Biochemist: The target is the ribonuclease VapC from Alphaproteobacteria: MILLDTDAVSNESKRVPDPNAAAWLASQVDGTLFLSVVTIDEIEYGIAKISKSGKEVAAQKLCAWRDGLVHRFSSRILPVTIEVSKRCGRLRAELGHGGYDILIAATAIEHGLVVATRNMKHFGPTGVSLVNPWT

The starting binder is a nanobody, numbered sequentially along its chain: QVKLEESGGGLVQAGGSLRLSCAASGRTEDIKLMGWFRQTPGKERELVAAIYVDDNITHYADSVKGRFTISRDNAKSTVYLQMNSLKPEDTAVYYCAAFKLLLFRSYWGPGTQVTVSS

This is the structural model for those sequences.
Amino acid sequence: MILLDTDAVSNESKRVPDPNAAAWLASQVDGTLFLSVVTIDEIEYGIAKISKSGKEVAAQKLCAWRDGLVHRFSSRILPVTIEVSKRCGRLRAELGHGGYDILIAATAIEHGLVVATRNMKHFGPTGVSLVNPWT
Amino acid sequence: QVKLEESGGGLVQAGGSLRLSCAASGRTEDIKLMGWFRQTPGKERELVAAIYVDDNITHYADSVKGRFTISRDNAKSTVYLQMNSLKPEDTAVYYCAAFKLLLFRSYWGPGTQVTVSS
Repeated sequence: MILLDTDAVSNESKRVPDPNAAAWLASQVDGTLFLSVVTIDEIEYGIAKISKSGKEVAAQKLCAWRDGLVHRFSSRILPVTIEVSKRCGRLRAELGHGGYDILIAATAIEHGLVVATRNMKHFGPTGVSLVNPWT
Repeated sequence: QVKLEESGGGLVQAGGSLRLSCAASGRTEDIKLMGWFRQTPGKERELVAAIYVDDNITHYADSVKGRFTISRDNAKSTVYLQMNSLKPEDTAVYYCAAFKLLLFRSYWGPGTQVTVSS
């Protein structure tokens, strides 16, 4: 069971997707992939920035993609619970920094999931199990 | 919806060349990425080369850079892999793949054997 970080799930929405990550994602069993609600936050932030820059056609295409993603994953988009929040706070204190990646790691640890990411060095210190689709 | 058929495999001496072809048919208009993967017995399938349909940007595995060239004939929906300076370690089944990438859809050919004798 795998939790995709934002870069992993967003690869297919890029103008030039990475073919290793694309093949890896295509090979996974659909029901075994999960997202964090934090990834939805990050996607929406990116869409809003593109819209504010005046690139409305690009923003609308990403909105359609985001809607399809939310529909496809449905209940496999995991919330930030109290238990996830507690773990995240402990990890941030231990590591000396914060960010959405720590929330993603905390979510994966609480659910016993492997994180799919290219940012191996960033996630490694959290102790979460990792796989890198880019390799 | 998309059918891929490889051709051009075979037996070749080390240092030789082969050209693989992959013909795509069916609903090909929303393919974003096409590429070649290879697999040896007991190993996972690995990327060899890929080409982006919209702008023909190419990507190569480090093990084949400078020796292999991927190209595309948009008019015929055909992708080619020119393999030069072949080595015994290039021996594998070569698969053509096409990715629409929306909702994790991928299409694969049946594969073509390439054997490089030393």

How does it sit?

Structural biologist: The structures and binding effects here all come from computation, not measurement. The nanobody's CDR1 and CDR2, helped by framework residues, cover the target's stretch from Lys14 to Pro19. CDR3 reaches the target's helical residues Glu12, Ala23, Leu25, Ala26 and Arg72. Every swap is in the binder, and each trial is compared with the parent, the best design so far.

Biochemist: Trial 1 changes lysine 32 to serine, leucine 103 to isoleucine, phenylalanine 104 to tryptophan and serine 106 to alanine. What do the originals touch?

Structural biologist: On the target, Lys32 meets Pro17 and the Lys14 backbone, Leu103 holds Arg72, Phe104 lies against Glu12, Leu25 and Phe73, and Ser106 grazes Ala26. Predicted binding is greatly reduced. No reliable pose emerges, so no single swap can be blamed.

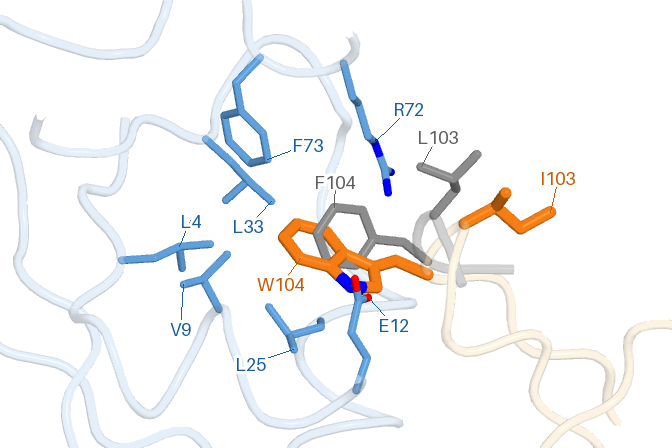
Phenylalanine 104 to tryptophan and leucine 103 to isoleucine near target Glu12, Leu25 and Arg72, with old side chains gray, new ones orange and target residues blue. Here and below, any dashes link polar atoms that lie close in one sampled model; the description keeps to bonds found in a majority of the models.

Biochemist: Trial 2 takes leucine 102 to glycine and leucine 103 to valine. The first skims target Glu12 and Trp65, while the second rests on Arg72 and hydrogen-bonds to it through the backbone.

Structural biologist: This is a poorer predicted binder, with an uncertain placement. Glycine may loosen the loop while valine shortens its reach.

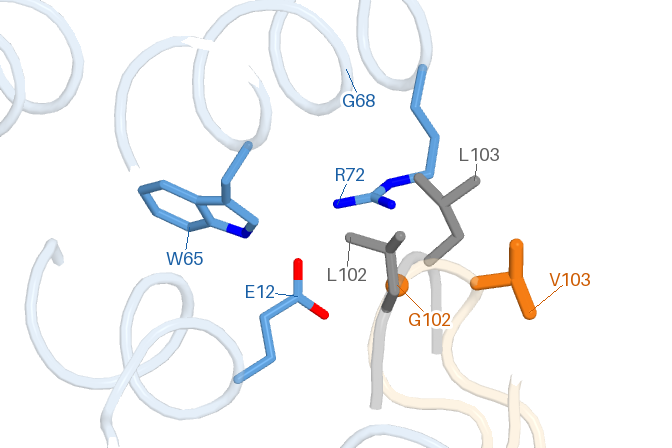
Leucine 103 to valine and leucine 102 to glycine, with target Glu12, Trp65 and Arg72.

Biochemist: What about trial 3, phenylalanine 104 to tyrosine, at the ring lying on target Glu12, Leu25 and Phe73?

Structural biologist: Predicted binding is reduced, and the pose is unresolved. Perhaps the added hydroxyl finds no partner from where the rigid ring holds it.

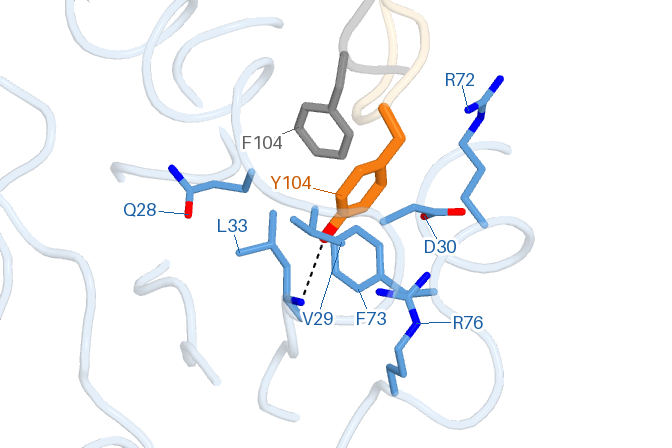
Phenylalanine 104 to tyrosine, with target Asp30, Leu33 and Phe73.

Biochemist: Trial 4 pairs leucine 102 to alanine, at the light contact with target Glu12 and Trp65, with phenylalanine 104 to tryptophan, beside Leu25 and Phe73.

Structural biologist: The pair makes a much poorer predicted binder. Without a dependable pose, I can't separate shrinking one side chain from enlarging the other.

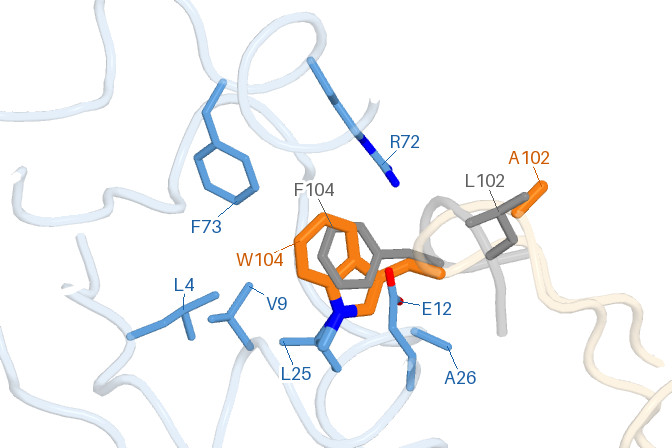
Phenylalanine 104 to tryptophan and leucine 102 to alanine, with target Glu12, Leu25 and Phe73.

Biochemist: Trial 5 has leucine 33 to methionine, tyrosine 52 to valine, aspartate 55 to glutamate and leucine 102 to tyrosine. What is there beforehand?

Structural biologist: Binder Leu33 touches target Pro19. Tyr52 covers Val16 and Pro17, hydrogen-bonding to the latter's backbone, Asp55 forms a salt bridge with Arg15, and Leu102 brushes Glu12 and Trp65. Predicted binding is greatly improved, and all four swaps enter the parent.

Met33 stays on Pro19, Val52 keeps the packing without the hydrogen bond, Glu55 lies against Arg15 without the salt bridge, and Tyr102 just reaches Glu12. Binder Phe99 gains target Ala22. The nonpolar side chains may fit this proline-rich stretch more snugly, but no swap can be credited individually.

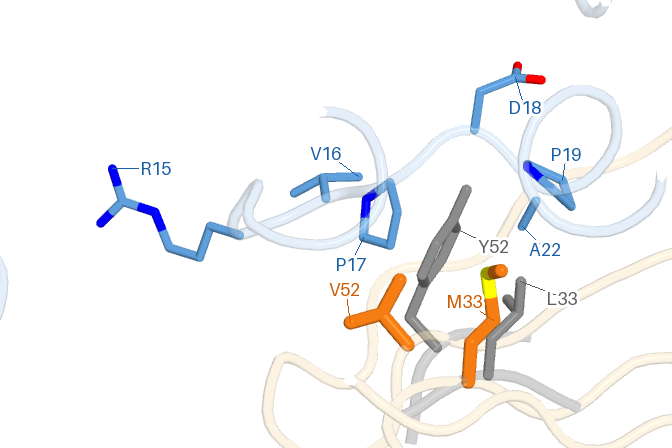
Tyrosine 52 to valine and leucine 33 to methionine, with target Val16, Pro17 and Pro19.

Biochemist: Trial 6 brings alanine 50 to valine, tyrosine 102 to tryptophan, leucine 103 to tyrosine and phenylalanine 104 to tryptophan.

Structural biologist: In this parent, Ala50 sits on target Pro19 and Tyr102 grazes Glu12. Leu103 lies on Gly68 and Leu69, and Phe104 nestles among Leu4, Leu25, Leu33 and Phe73. Predicted binding is sharply reduced, with no trustworthy pose. Every swap adds bulk, so crowding is plausible.

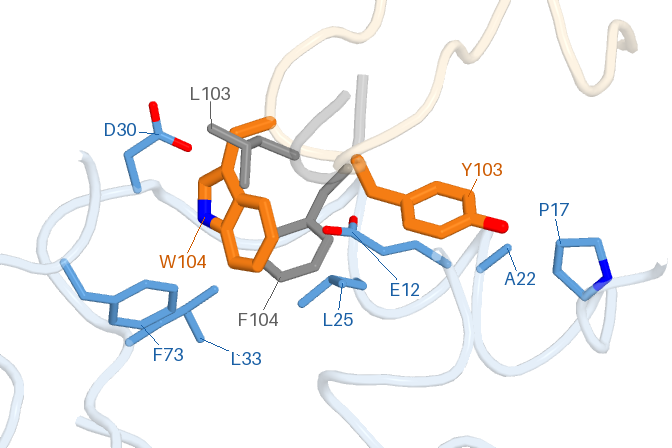
Phenylalanine 104 to tryptophan and leucine 103 to tyrosine, with target Glu12, Leu25 and Phe73.

Biochemist: And trial 7, with valine 52 to methionine, histidine 59 to isoleucine, phenylalanine 104 to methionine and serine 106 to phenylalanine?

Structural biologist: Val52 covers target Val16 and Pro17, His59 touches Pro19 and bonds to the Pro17 backbone, Phe104 occupies the Leu25 pocket, and Ser106 skims Ala26. The variant is a far poorer predicted binder and has no clear placement. Isoleucine cannot supply histidine's side-chain hydrogen bond, which may contribute.

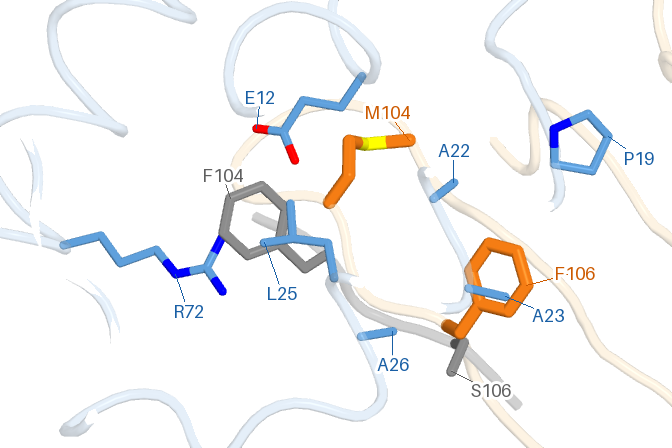
Phenylalanine 104 to methionine and serine 106 to phenylalanine, with target Leu25, Ala26 and Arg72.

Biochemist: Trial 8 is leucine 103 to serine alone. The leucine rests on target Gly68 and Leu69, with backbone hydrogen bonds to Glu12 and Arg72.

Structural biologist: Predicted binding is reduced. Serine only brushes Glu12 and Arg72, and the lost packing and hydrogen bonds probably cost this parent some grip.

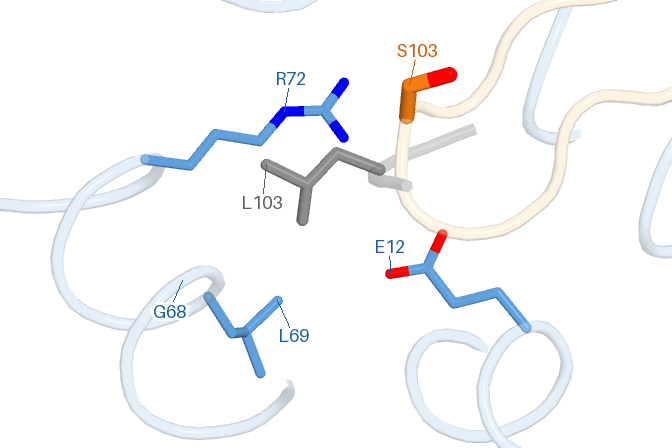
Leucine 103 to serine, with target Glu12, Gly68, Leu69 and Arg72.

Biochemist: Trial 9 makes phenylalanine 99 to methionine, leucine 101 to arginine, tyrosine 102 to lysine and phenylalanine 104 to leucine.

Structural biologist: Phe99 covers target Ala22 and Ala23, Leu101 and Tyr102 graze Glu12, and Phe104 sits by Leu25 and Phe73. The result is a much poorer predicted binder that never settles convincingly. Losing aromatic rings and adding positive charge could both matter.

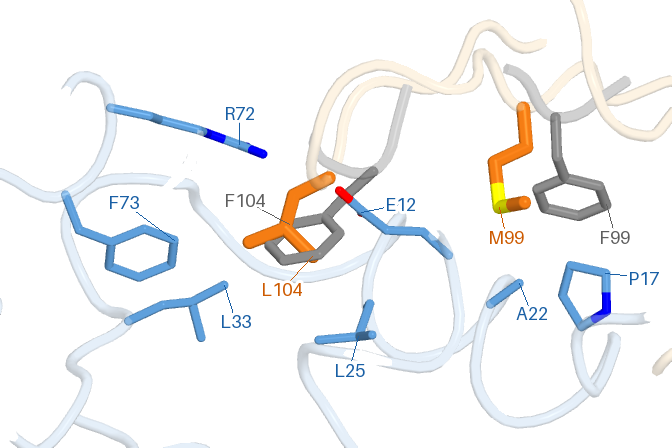
Phenylalanine 104 to leucine and phenylalanine 99 to methionine, with target Ala22, Leu25 and Phe73.

Biochemist: Trial 10 combines leucine 103 to valine, over target Gly68 and Leu69, with phenylalanine 104 to tryptophan, in the pocket by Leu25. How does it fare?

Structural biologist: Predicted binding is greatly reduced. Val103 keeps its backbone bond to Arg72 but loses the packing and the bond to Glu12. Trp104 retains the pocket contacts, adds Val9 and hydrogen-bonds to Glu12, which Tyr102 now rests against. These contacts don't readily explain so large a drop.

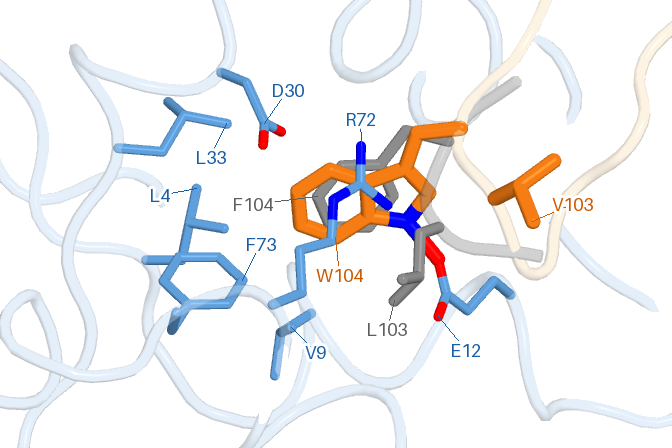
Phenylalanine 104 to tryptophan and leucine 103 to valine, with target Val9, Glu12 and Arg72.

Biochemist: Trial 11 is leucine 101 to glutamate with leucine 103 to serine. Leu101 skims target Glu12, and Leu103 holds Glu12, Gly68, Leu69 and Arg72.

Structural biologist: This is a better predicted binder, and both swaps carry forward. Each new residue only grazes Glu12, but binder Tyr102 gains a backbone-to-backbone hydrogen bond with it. Binder Lys32 also gains packing and a hydrogen bond to the target's Arg15 backbone. Since Ser103 alone did worse, Glu101 makes the difference in this pairing, perhaps by repositioning the loop.

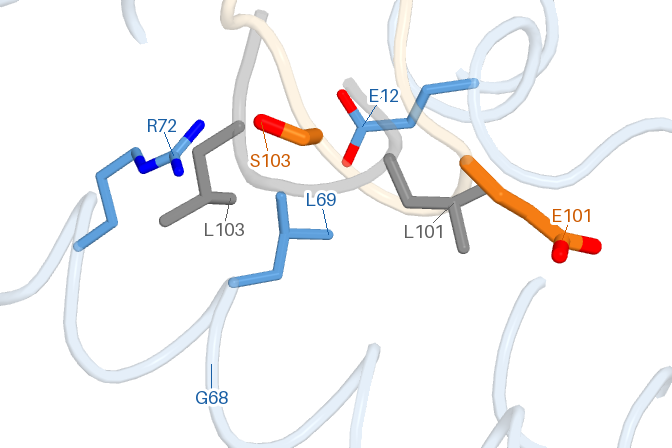
Leucine 103 to serine and leucine 101 to glutamate, with target Glu12, Leu69 and Arg72.

Biochemist: Trial 12 has valine 52 to tyrosine, isoleucine 57 to methionine, phenylalanine 99 to glutamine and serine 103 to threonine.

Structural biologist: Their respective target partners are Pro17, Val16, the Ala22 and Ala23 pair, and, faintly, Glu12. Predicted binding is greatly reduced, and the pose is unreliable. Polar glutamine may suit those alanines poorly, though it isn't isolated.

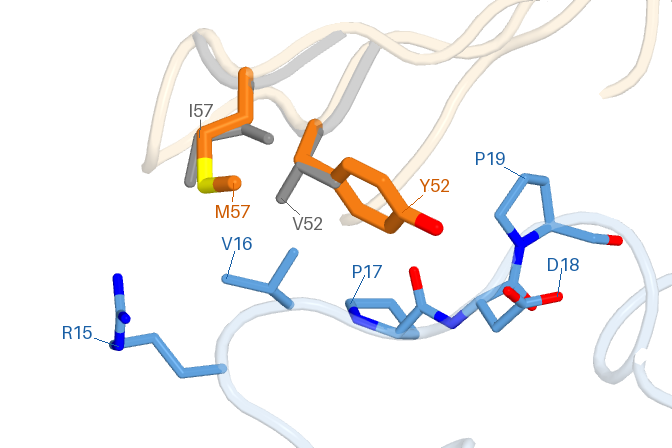
Valine 52 to tyrosine and isoleucine 57 to methionine, overlaid on the parent's pose near target Val16 and Pro17.

Biochemist: What of trial 13, with glutamate 55 to arginine, histidine 59 to tryptophan, serine 103 to isoleucine and phenylalanine 104 to leucine?

Structural biologist: Glu55 now has a salt bridge to target Arg15, His59 touches Pro19, Ser103 brushes Glu12, and Phe104 fills the Leu25 pocket. The swaps give a far poorer predicted binder with no credible pose. Repulsion between Arg55 and the target's Arg15 is one candidate cause.

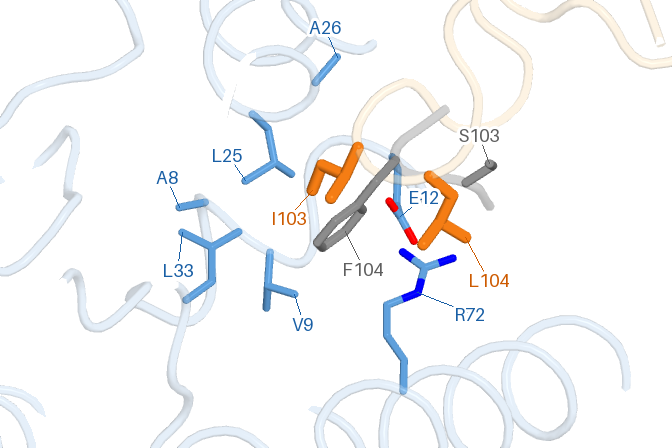
Phenylalanine 104 to leucine and serine 103 to isoleucine, overlaid on the parent's pose near target Glu12, Leu25 and Arg72.

Biochemist: Trial 14 makes isoleucine 57 to leucine, tyrosine 102 to asparagine, serine 103 to arginine and phenylalanine 104 to arginine.

Structural biologist: Ile57 touches target Val16, Tyr102 spans Ser13, Lys61 and Trp65, Ser103 skims Glu12, and Phe104 lies among Leu25, Leu33 and Phe73. Predicted binding is sharply reduced. The placement is too uncertain to assign a cause, although asparagine offers much less surface than tyrosine.

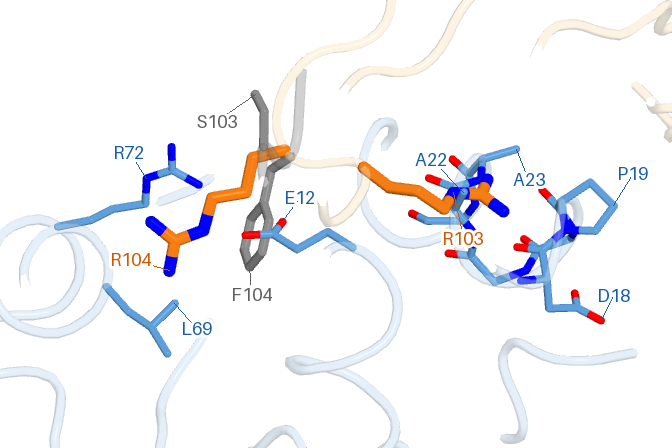
Phenylalanine 104 to arginine and serine 103 to arginine, overlaid on the parent's pose near target Glu12, Leu69 and Arg72.

Biochemist: Trial 15 is just phenylalanine 99 to leucine, over target Ala22 and Ala23.

Structural biologist: That leaves a much poorer predicted binder, without a firm pose. A broad ring probably covers these small helical side chains better than leucine, consistent with the losses in the methionine and glutamine variants.

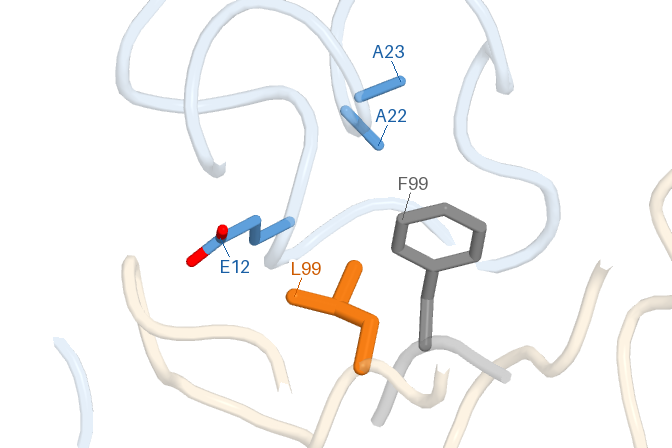
Phenylalanine 99 to leucine, with target Glu12, Ala22 and Ala23.

Biochemist: Trial 16 is phenylalanine 104 to arginine alone. The ring touches target Val9, Glu12, Leu25, Leu33, Arg72 and Phe73, and its backbone bonds to Glu12.

Structural biologist: Predicted binding is improved, so Arg104 joins the parent. It still lies along Leu25 and Leu33, but adds a salt bridge to Asp30 and hydrogen bonds to the Leu25 and Gln28 backbones. Its long stem and charged tip seem to suit a greasy pocket with a polar rim, despite the like charge of nearby Arg72. Trial 14's loss therefore probably involved its companion swaps.

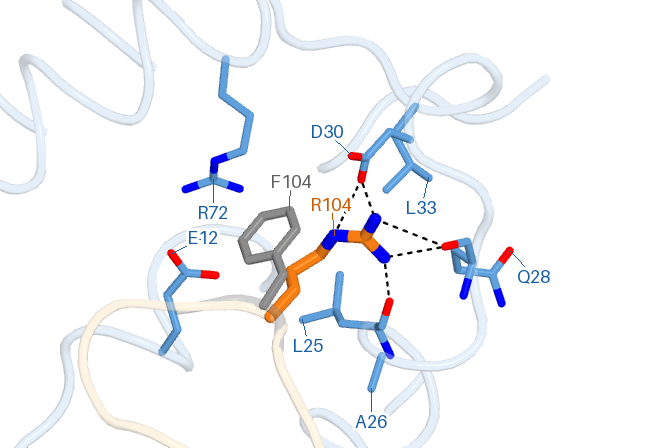
Phenylalanine 104 to arginine, with target Leu25, Gln28, Asp30 and Arg72.

Biochemist: Trial 17 takes tyrosine 102 to valine. The tyrosine rests on target Ser13 and Trp65 and shares a backbone hydrogen bond with Glu12.

Structural biologist: Predicted binding is greatly reduced. Valine keeps only Trp65, binder Val52 loses target Pro17, and Arg104 is no longer close to Arg72. The tyrosine likely helps seat the whole binder.

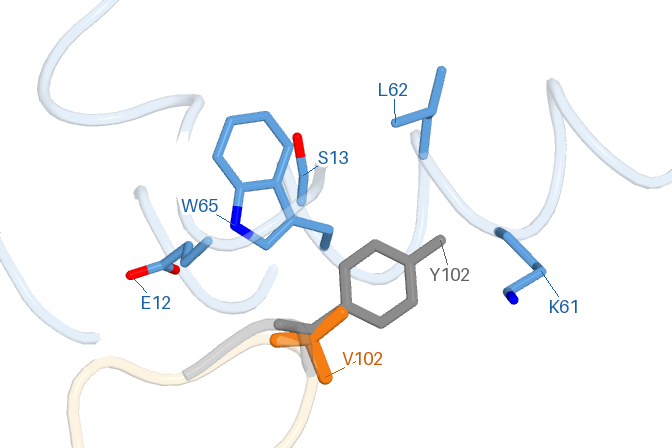
Tyrosine 102 to valine, with target Glu12, Ser13 and Trp65.

Biochemist: Trial 18 pairs methionine 33 to tyrosine, on target Pro17 and Pro19, with serine 106 to tryptophan, which grazes Ala26.

Structural biologist: It is a poorer predicted binder, and it docks differently. Tyr33 bonds to the target's backbone at Met1, Gly112 and Val114, while Trp106 meets Met1 and Thr32. The larger rings may not fit the previous arrangement.

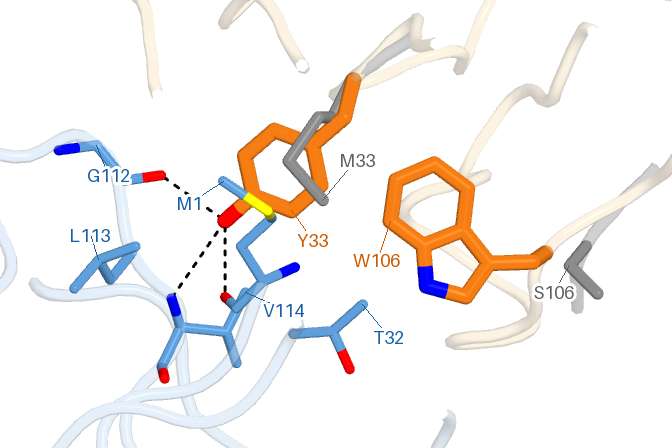
Methionine 33 to tyrosine and serine 106 to tryptophan near target Met1, Thr32 and Gly112, with the parent laid onto the new pose.

Biochemist: Which design is best overall?

Structural biologist: The one from trial 16, a far better predicted binder than the start, with a confidently modelled interface. It carries Met33, Val52, Glu55, Glu101, Tyr102, Ser103 and Arg104: QVKLEESGGGLVQAGGSLRLSCAASGRTEDIKMMGWFRQTPGKERELVAAIVVDENITHYADSVKGRFTISRDNAKSTVYLQMNSLKPEDTAVYYCAAFKEYSRRSYWGPGTQVTVSS

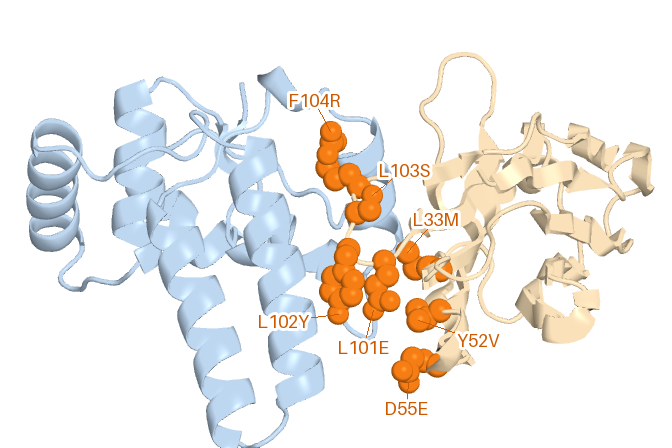
The final complex, with the target pale blue, the binder pale orange and side chains that differ from the start as orange spheres.

Biochemist: So what does this target want?

Structural biologist: The predictions favor nonpolar cover for its Val16, Pro17 and Pro19, supplied by binder Met33, Leu47, Ala50, Val52 and Ile57, alongside His59. Binder Lys32 and acidic Glu55 hold the target's Arg15, though none of these positions was varied alone.

The clearest preferences are in CDR3: phenylalanine at 99 over target Ala22 and Ala23, tyrosine at 102 against Ser13 and Trp65, and arginine at 104 reaching past Leu25 to Asp30. Serine at 103 is favored only together with glutamate at 101.

The predictions argue against smaller aliphatic side chains at 99 or 102, and against tyrosine at 104. Tryptophan at 104, bulky rings at 33 or 106 and a positive charge facing Arg15 also look unpromising, although they appeared only alongside other swaps.